Student: The target is a HEPN AbiU2-like domain-containing protein from Rhodobacterales, with this sequence: MSDRSSCLNLIGDIAVRWSEVEANLRELLWLYVGTDRPTFDLLFGRSSGDHVEKMLRKVVMAKEIDKIAQGDAIEALSRCKTIRDNRNTILHKMRSDHVDDAASLFPKLVATQESLISYAEALSACKINLSQFVARRDAVETPDGEDEAPDAHERVPTYEPINWPPKGSRIEIEVT

The starting minibinder is: MAVILERRTNPEGYIYTLIAQDIPDYPDGIPRVLVTVTVENPDGKTRTGAPYIKRKKWLERRLAR

Co-folded model of the target and the binder:
Amino acid sequence: MSDRSSCLNLIGDIAVRWSEVEANLRELLWLYVGTDRPTFDLLFGRSSGDHVEKMLRKVVMAKEIDKIAQGDAIEALSRCKTIRDNRNTILHKMRSDHVDDAASLFPKLVATQESLISYAEALSACKINLSQFVARRDAVETPDGEDEAPDAHERVPTYEPINWPPKGSRIEIEVT
Amino acid sequence: MAVILERRTNPEGYIYTLIAQDIPDYPDGIPRVLVTVTVENPDGKTRTGAPYIKRKKWLERRLAR
């Protein structure tokens, strides 16, 4: 077990990075729900990650009218599912294997950690990008109760998507 | 013509600054402005978005508030 300490470090890093992913998904949910922070924390502070993801999908589909921005948010959710499934597969194998099998899992732990780091960074960029886009849109909105005829010369910038990293493959673990 | 600064904090804690510039009228004669929004994140970093084009009346109504 020459690599036991390295495996534990990777597992620890995966856990930390996954917590960052969950936090950013909650921030995206807060962005689109649109309540004050104390109200949001009351409603969603104890919600599971799965519930946050389901609600985020529903709220984004209901409230985000820019289809490119909607697409980035949905892409983040789609990638999250693959990463979560991979993490769960690795953790399940660690639970079921005898203690002496850690070295056979090391390459898959590295692959999982690398995918998760790449996704966590992209998700953080996506969250900032969407937050900036919504803030700018809110800053220029027309006040309620004032009607204006449509203006053919009005220019409303569209959202610019982030550059998502290549999708990772599902991790398969051989039973030996 | 230059520059109108409005600085507000939105509910998420982002601070935004609006800058409007006069632009030449389009052939319809309706005056319009180029509006640029700069947003400061809660961490202090700022980004400036692509500009909007709005009727100058929009800006005048906003400043009257």
């Amino acid at each position: 077990m020459s690599d036991r300490s390295s495996c534990l470090n990777l597992i620890g890093d995966i856990a930390v990075r996954w917590s960052e992913v969950e936090a950013n998904l909650r921030e995206l949910l807060w962005l689109y729900v649109g309540t004050d922070r104390p109200t949001f924390d009351l409603l969603f502070g104890r919600s599971s990650g799965d519930h946050v993801e389901k609600m985020l999908r529903k709220v984004v589909m209901a409230k985000e009218i820019d289809k490119i921005a909607q697409g980035d948010a949905i892409e983040a959710l789609s990638r999250c599912k693959t990463i979560r499934d991979n993490r769960n597969t690795i953790l399940h194998k660690m639970r079921s294997d005898h203690v002496d099998d850690a070295a056979s899992l090391f390459p898959k732990l590295v692959a999982t950690q690398e995918s998760l780091i790449s996704y966590a960074e992209a998700l953080s960029a996506c969250k900032i990008n969407l937050s900036q886009f919504v803030a700018r849109r809110d800053a220029v909105e027309t006040p309620d109760g004032e009607d204006e005829a449509p203006d053919a010369h009005e220019r409303v910038p569209t959202y610019e998507p982030i550059n998502w990293p290549p999708k990772g493959s599902r991790i398969e673990i051989e039973v030996t | 013509m230059a520059v109108i600064l409005e600085r507000r904090t939105n509910p998420e804690g982002y601070i935004y600054t609006l800058i409007a510039q006069d632009i030449p009228d389009y052939p319809d004669g309706i005056p319009r402005v180029l509006v640029t929004v700069t947003v400061e994140n809660p961490d202090g970093k700022t980004r400036t978005g692509a500009p909007y084009i709005k009727r100058k009346k929009w800006l005048e109504r906003r400043l009257a508030r």

Where do they meet?

Tutor: All structures and changes in binding here are predictions, not measurements. The binder's strands lie against a helical surface that includes target S131, Q132, A135 and V140, with W30 and L31 nearby. The binder also follows a long target loop carrying acidic E148, D151 and E154, along with H153 and P157.

Student: What does Y26F+K45L do to the binder?

Tutor: Binder loop residue Y26 rests on target H153, while K45, in strand 4, has no lasting contact. The pair gives a predicted gain and is carried forward. F26 still meets H153, and L45 grazes target I128 and Q132. Less polar side chains may suit these spots, but neither mutation can be credited alone.

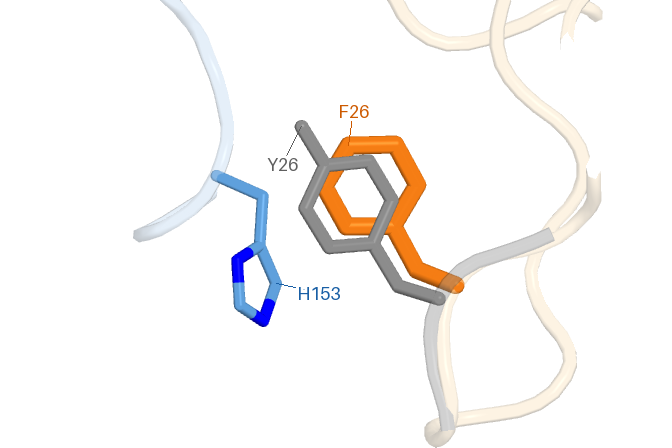
Y26F beside target H153, with the old side chain gray, the new one orange and the target blue. Here and below, any dashes link polar atoms that lie close in one sampled model; the description keeps to bonds found in a majority of the models.

Student: What about F26S?

Tutor: This removes the ring lying against target H153. The modelled interaction gets much weaker, and the binder cannot be placed reliably. Serine is probably too short to cover the histidine.

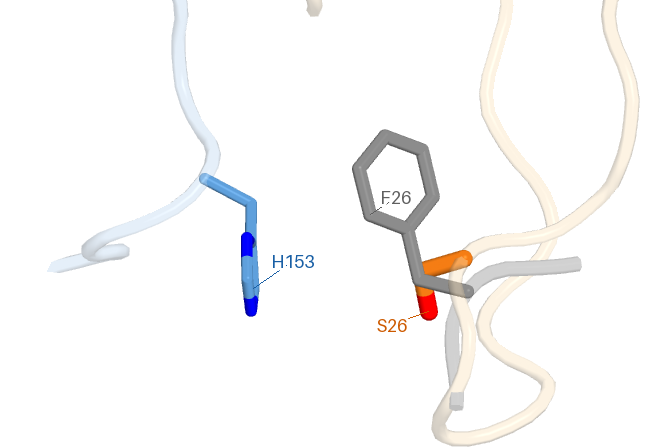
F26S overlaid on the earlier pose, with target H153.

Student: How does K54V fare?

Tutor: Binder K54, in strand 5, lies along target E154 and forms a salt bridge with it. Predicted affinity is far lower, with no dependable bound structure. Short, uncharged valine is plausibly a poor partner for this acidic loop.

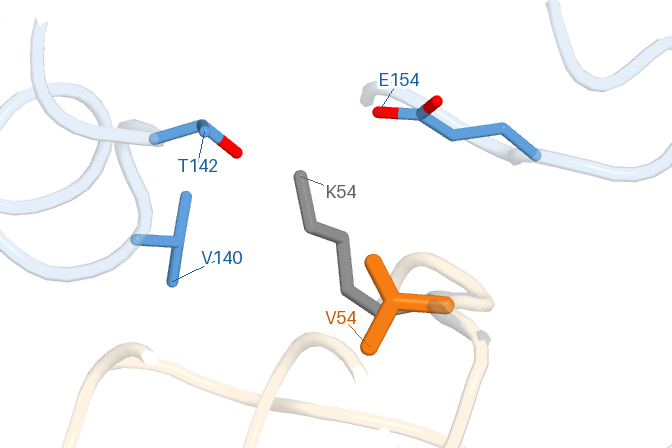
K54V overlaid on the earlier pose, with target V140, T142 and E154.

Student: And R47L+I53M?

Tutor: Binder R47, in strand 4, hydrogen-bonds to target N129 and leans on Q132. I53, in strand 5, sits against target R155, their backbones hydrogen-bonded. The pair is predicted to be very damaging, and the binding geometry is uncertain. Leucine cannot make arginine's side-chain hydrogen bond, and methionine may support the strand less well, but their effects cannot be separated.

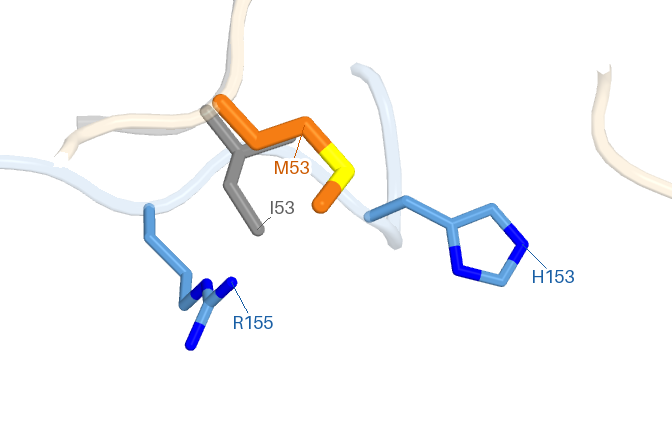
I53M with target H153 and R155.

Student: What happens with R55H?

Tutor: Binder R55, in strand 5, forms salt bridges with target E148 and D151 and hydrogen-bonds to the A149 backbone. The result is a large predicted loss. Histidine hydrogen-bonds to target D151 and E154, but arginine's salt bridges disappear, as does the one from binder K54 to E154. A shorter, mostly neutral side chain probably serves this acidic patch poorly.

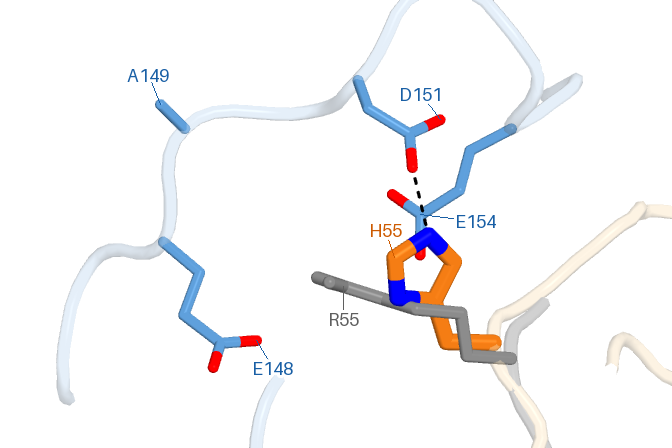
R55H with target E148, A149, D151 and E154.

Student: What does E12Q change?

Tutor: Binder E12 sits in a loop against target W30. The mutation is predicted to boost binding, and joins F26 and L45 in the best design so far. Q12 keeps that contact, and binder Y14 gains a hydrogen bond to target S131. Since the shape hardly changes, the likely benefit is a neutral amide being easier to shield from water than a charge.

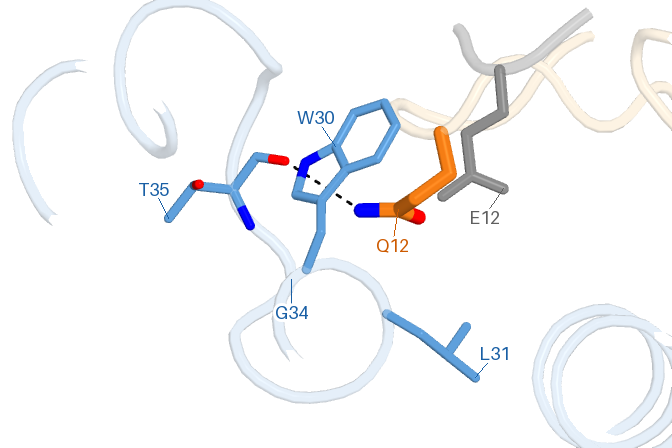
E12Q with target W30, L31, G34 and T35.

Student: And P51L?

Tutor: Binder P51, in the loop before strand 5, only brushes target R155 and P157. The modelled interaction gets far weaker, with no clear placement of the binder. Such light contacts do not explain this; proline's rigidity may help position the strand.

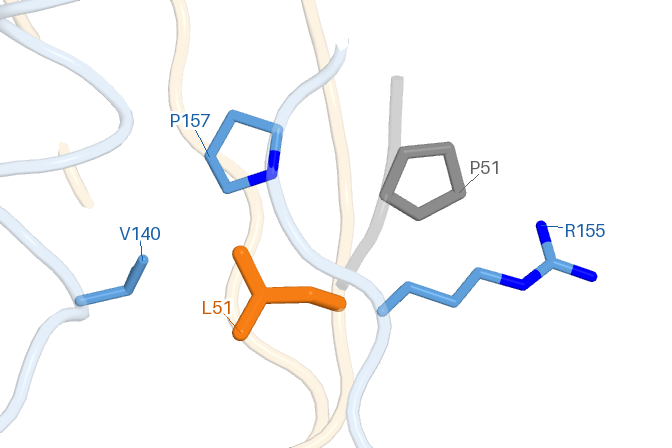
P51L with target V140, R155 and P157.

Student: How about R47Y?

Tutor: This replaces the arginine that bonds to target N129 and touches Q132. Predicted affinity is lower. Tyrosine lies against target Q132 and R136, but the N129 bond is gone. Binder V39 also loses its hold on Q132, and Y14 its bond to S131, suggesting that the ring unsettles its neighbors.

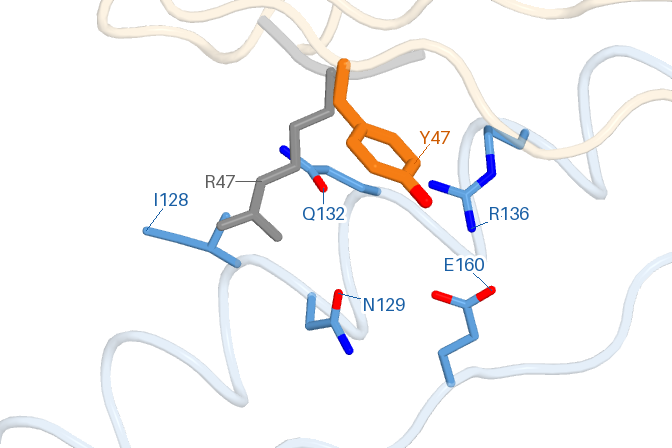
R47Y with target I128, N129, Q132 and R136.

Student: What comes of Q12E+Y16F?

Tutor: Binder Q12 touches target W30, and Y16, in strand 2, touches target A139. Together the mutations are predicted to diminish binding, although both contacts persist. Restoring the charge at position 12 is a likely cause, given the E12Q result, so the effect of Y16F remains unknown.

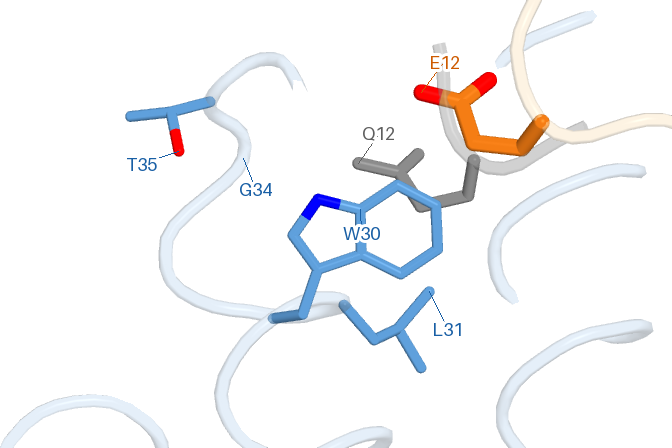
Q12E with target W30, L31, G34 and T35.

Student: What about D28W+Y52G?

Tutor: Binder loop residue D28 skims target H153, while Y52, in strand 5, nestles against target V140, V156 and P157. The predicted loss is large, and no convincing complex emerges. Glycine probably leaves that nonpolar patch uncovered and loosens the strand, though the bulky tryptophan could also interfere.

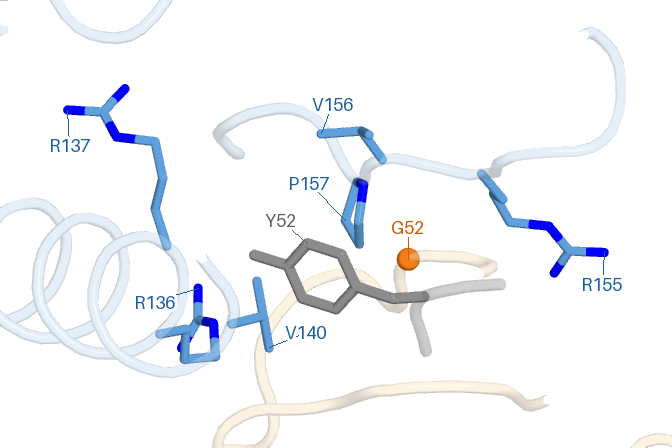
Y52G overlaid on the earlier pose, with target residues including V140, V156 and P157.

Student: And F26N+I53K?

Tutor: Binder F26 covers target H153, and I53 pairs with target R155. Predicted affinity is much lower, leaving the new contacts uncertain. Asparagine may be too short for H153, and lysine may be repelled by R155; either or both could matter.

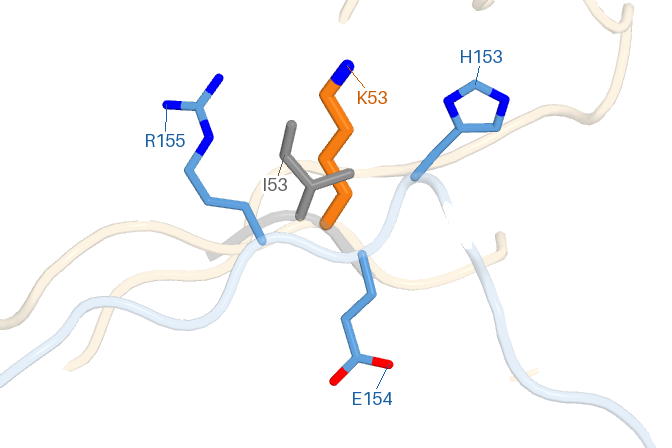
I53K overlaid on the earlier pose, with target H153, E154 and R155.

Student: How does N10Y+A50Q do?

Tutor: Binder N10, in strand 1, has no regular target partner, and loop residue A50 touches target P157. This design is predicted to diminish binding sharply. Yet Y10 reaches target A135 and hydrogen-bonds to D138, while Q50 still meets P157. The contacts do not explain the loss, a reminder that adding them need not improve a design.

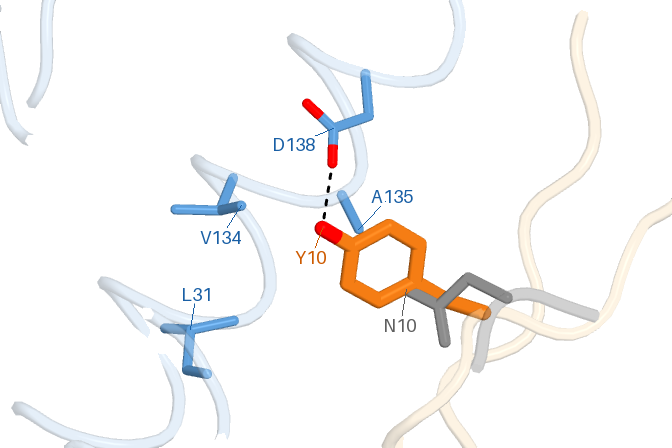
N10Y with target L31, V134, A135 and D138.

Student: What does Y14F do?

Tutor: Binder Y14, in strand 2, hydrogen-bonds to target S131 and rests against it and A135. Removing its hydroxyl is predicted to be advantageous, so F14 enters the best design so far. The ring keeps those neighbors and also reaches target W30 and L31. Binder N41 now bonds to S131, Q12 bonds to the W30 backbone, and P42 touches W30. A fully nonpolar ring seems to settle better into this hydrophobic corner, while N41 supplies the polar partner.

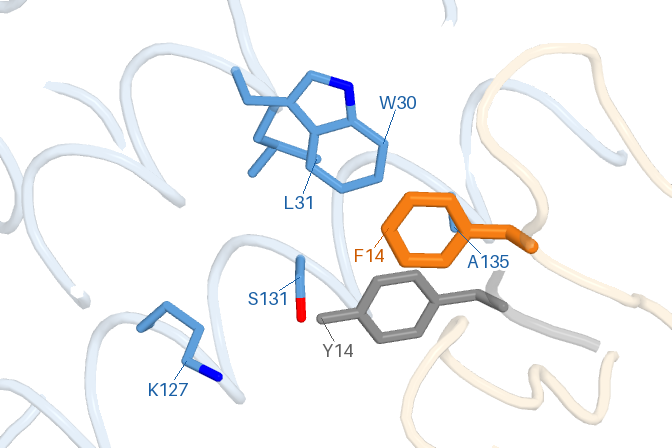
Y14F with target W30, L31, K127, S131 and A135.

Student: And L18Q+D43F?

Tutor: Binder L18, in strand 2, lightly contacts target A139 and V140, and loop residue D43 just reaches target K127. The modelled interaction gets much weaker, with no trustworthy bound arrangement. These slight contacts explain little. Glutamine might disturb nonpolar packing, or phenylalanine might disrupt a turn that aspartate supports.

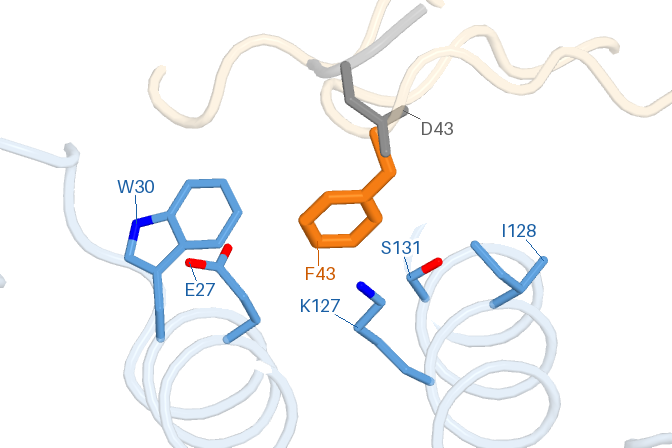
D43F with target E27, W30, K127, I128 and S131.

Student: What happens with F26Q+R55K?

Tutor: Binder F26 lies on target H153, while R55 forms a salt bridge with target D151 and bonds to the A149 and P150 backbones. The pair is predicted to be tolerated, with essentially no change, so the best design so far stays. Q26 still covers H153, and K55 forms salt bridges with target E148 and D151. However, binder K54 and R61 lose their bridges to E154 and E148, and binder D28 approaches the like-charged D151. Sufficient reach at 26 and positive charge at 55 may be what count, though one mutation could be offsetting the other.

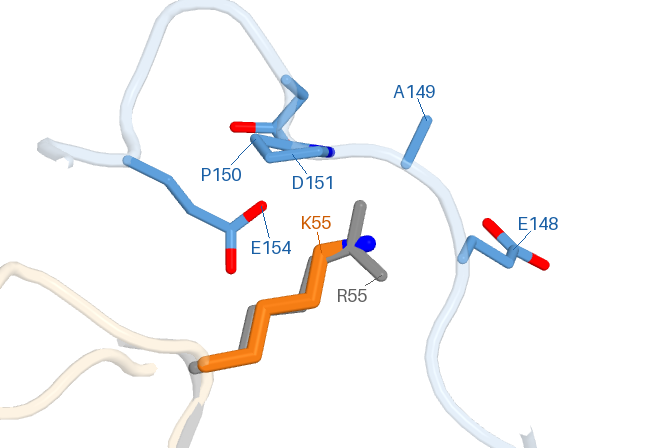
R55K with target E148, A149, P150, D151 and E154.

Student: Which design is best overall?

Tutor: The one carrying E12Q+Y14F+Y26F+K45L. Its predicted affinity is far higher than the starting design's, and its interface is modelled with confidence. Its sequence is: MAVILERRTNPQGFIYTLIAQDIPDFPDGIPRVLVTVTVENPDGLTRTGAPYIKRKKWLERRLAR

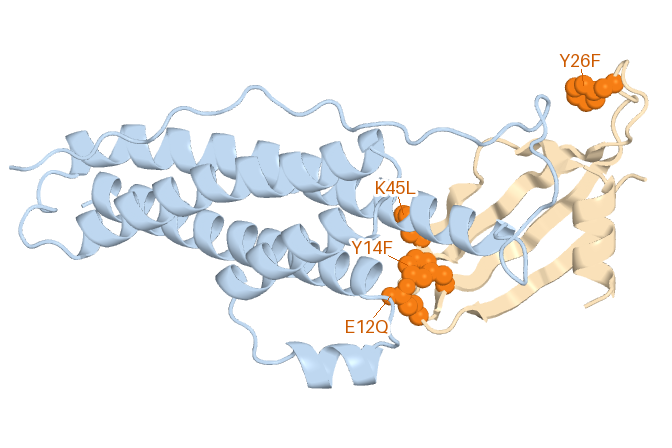
The final complex, with the target pale blue, the binder pale orange and the mutated side chains as orange spheres.

Student: What does this target want from a binder?

Tutor: Near target W30 and L31, the predictions favor a neutral amide at binder position 12 and a nonpolar ring at 14. Along the helix, they favor a mixed surface, with binder V39 and L45 providing packing and polar N41 and R47 meeting target Q132.

Along the target's loop, they favor a side chain at binder 26 long enough to cover H153, and long, positive side chains at 54 and 55 facing the acidic residues. Binder Y52 covers target V140, V156 and P157, and I53 pairs with the R155 backbone. Both seem worth keeping, although the evidence comes from paired mutations.

The predictions argue against a negative charge at binder 12, serine at 26, tyrosine at 47, leucine in place of P51, and shorter, neutral residues at 54 or 55. Every design altering binder positions 50 to 54 brings a large predicted loss, whereas the gains come from modest reductions in polarity elsewhere in the interface.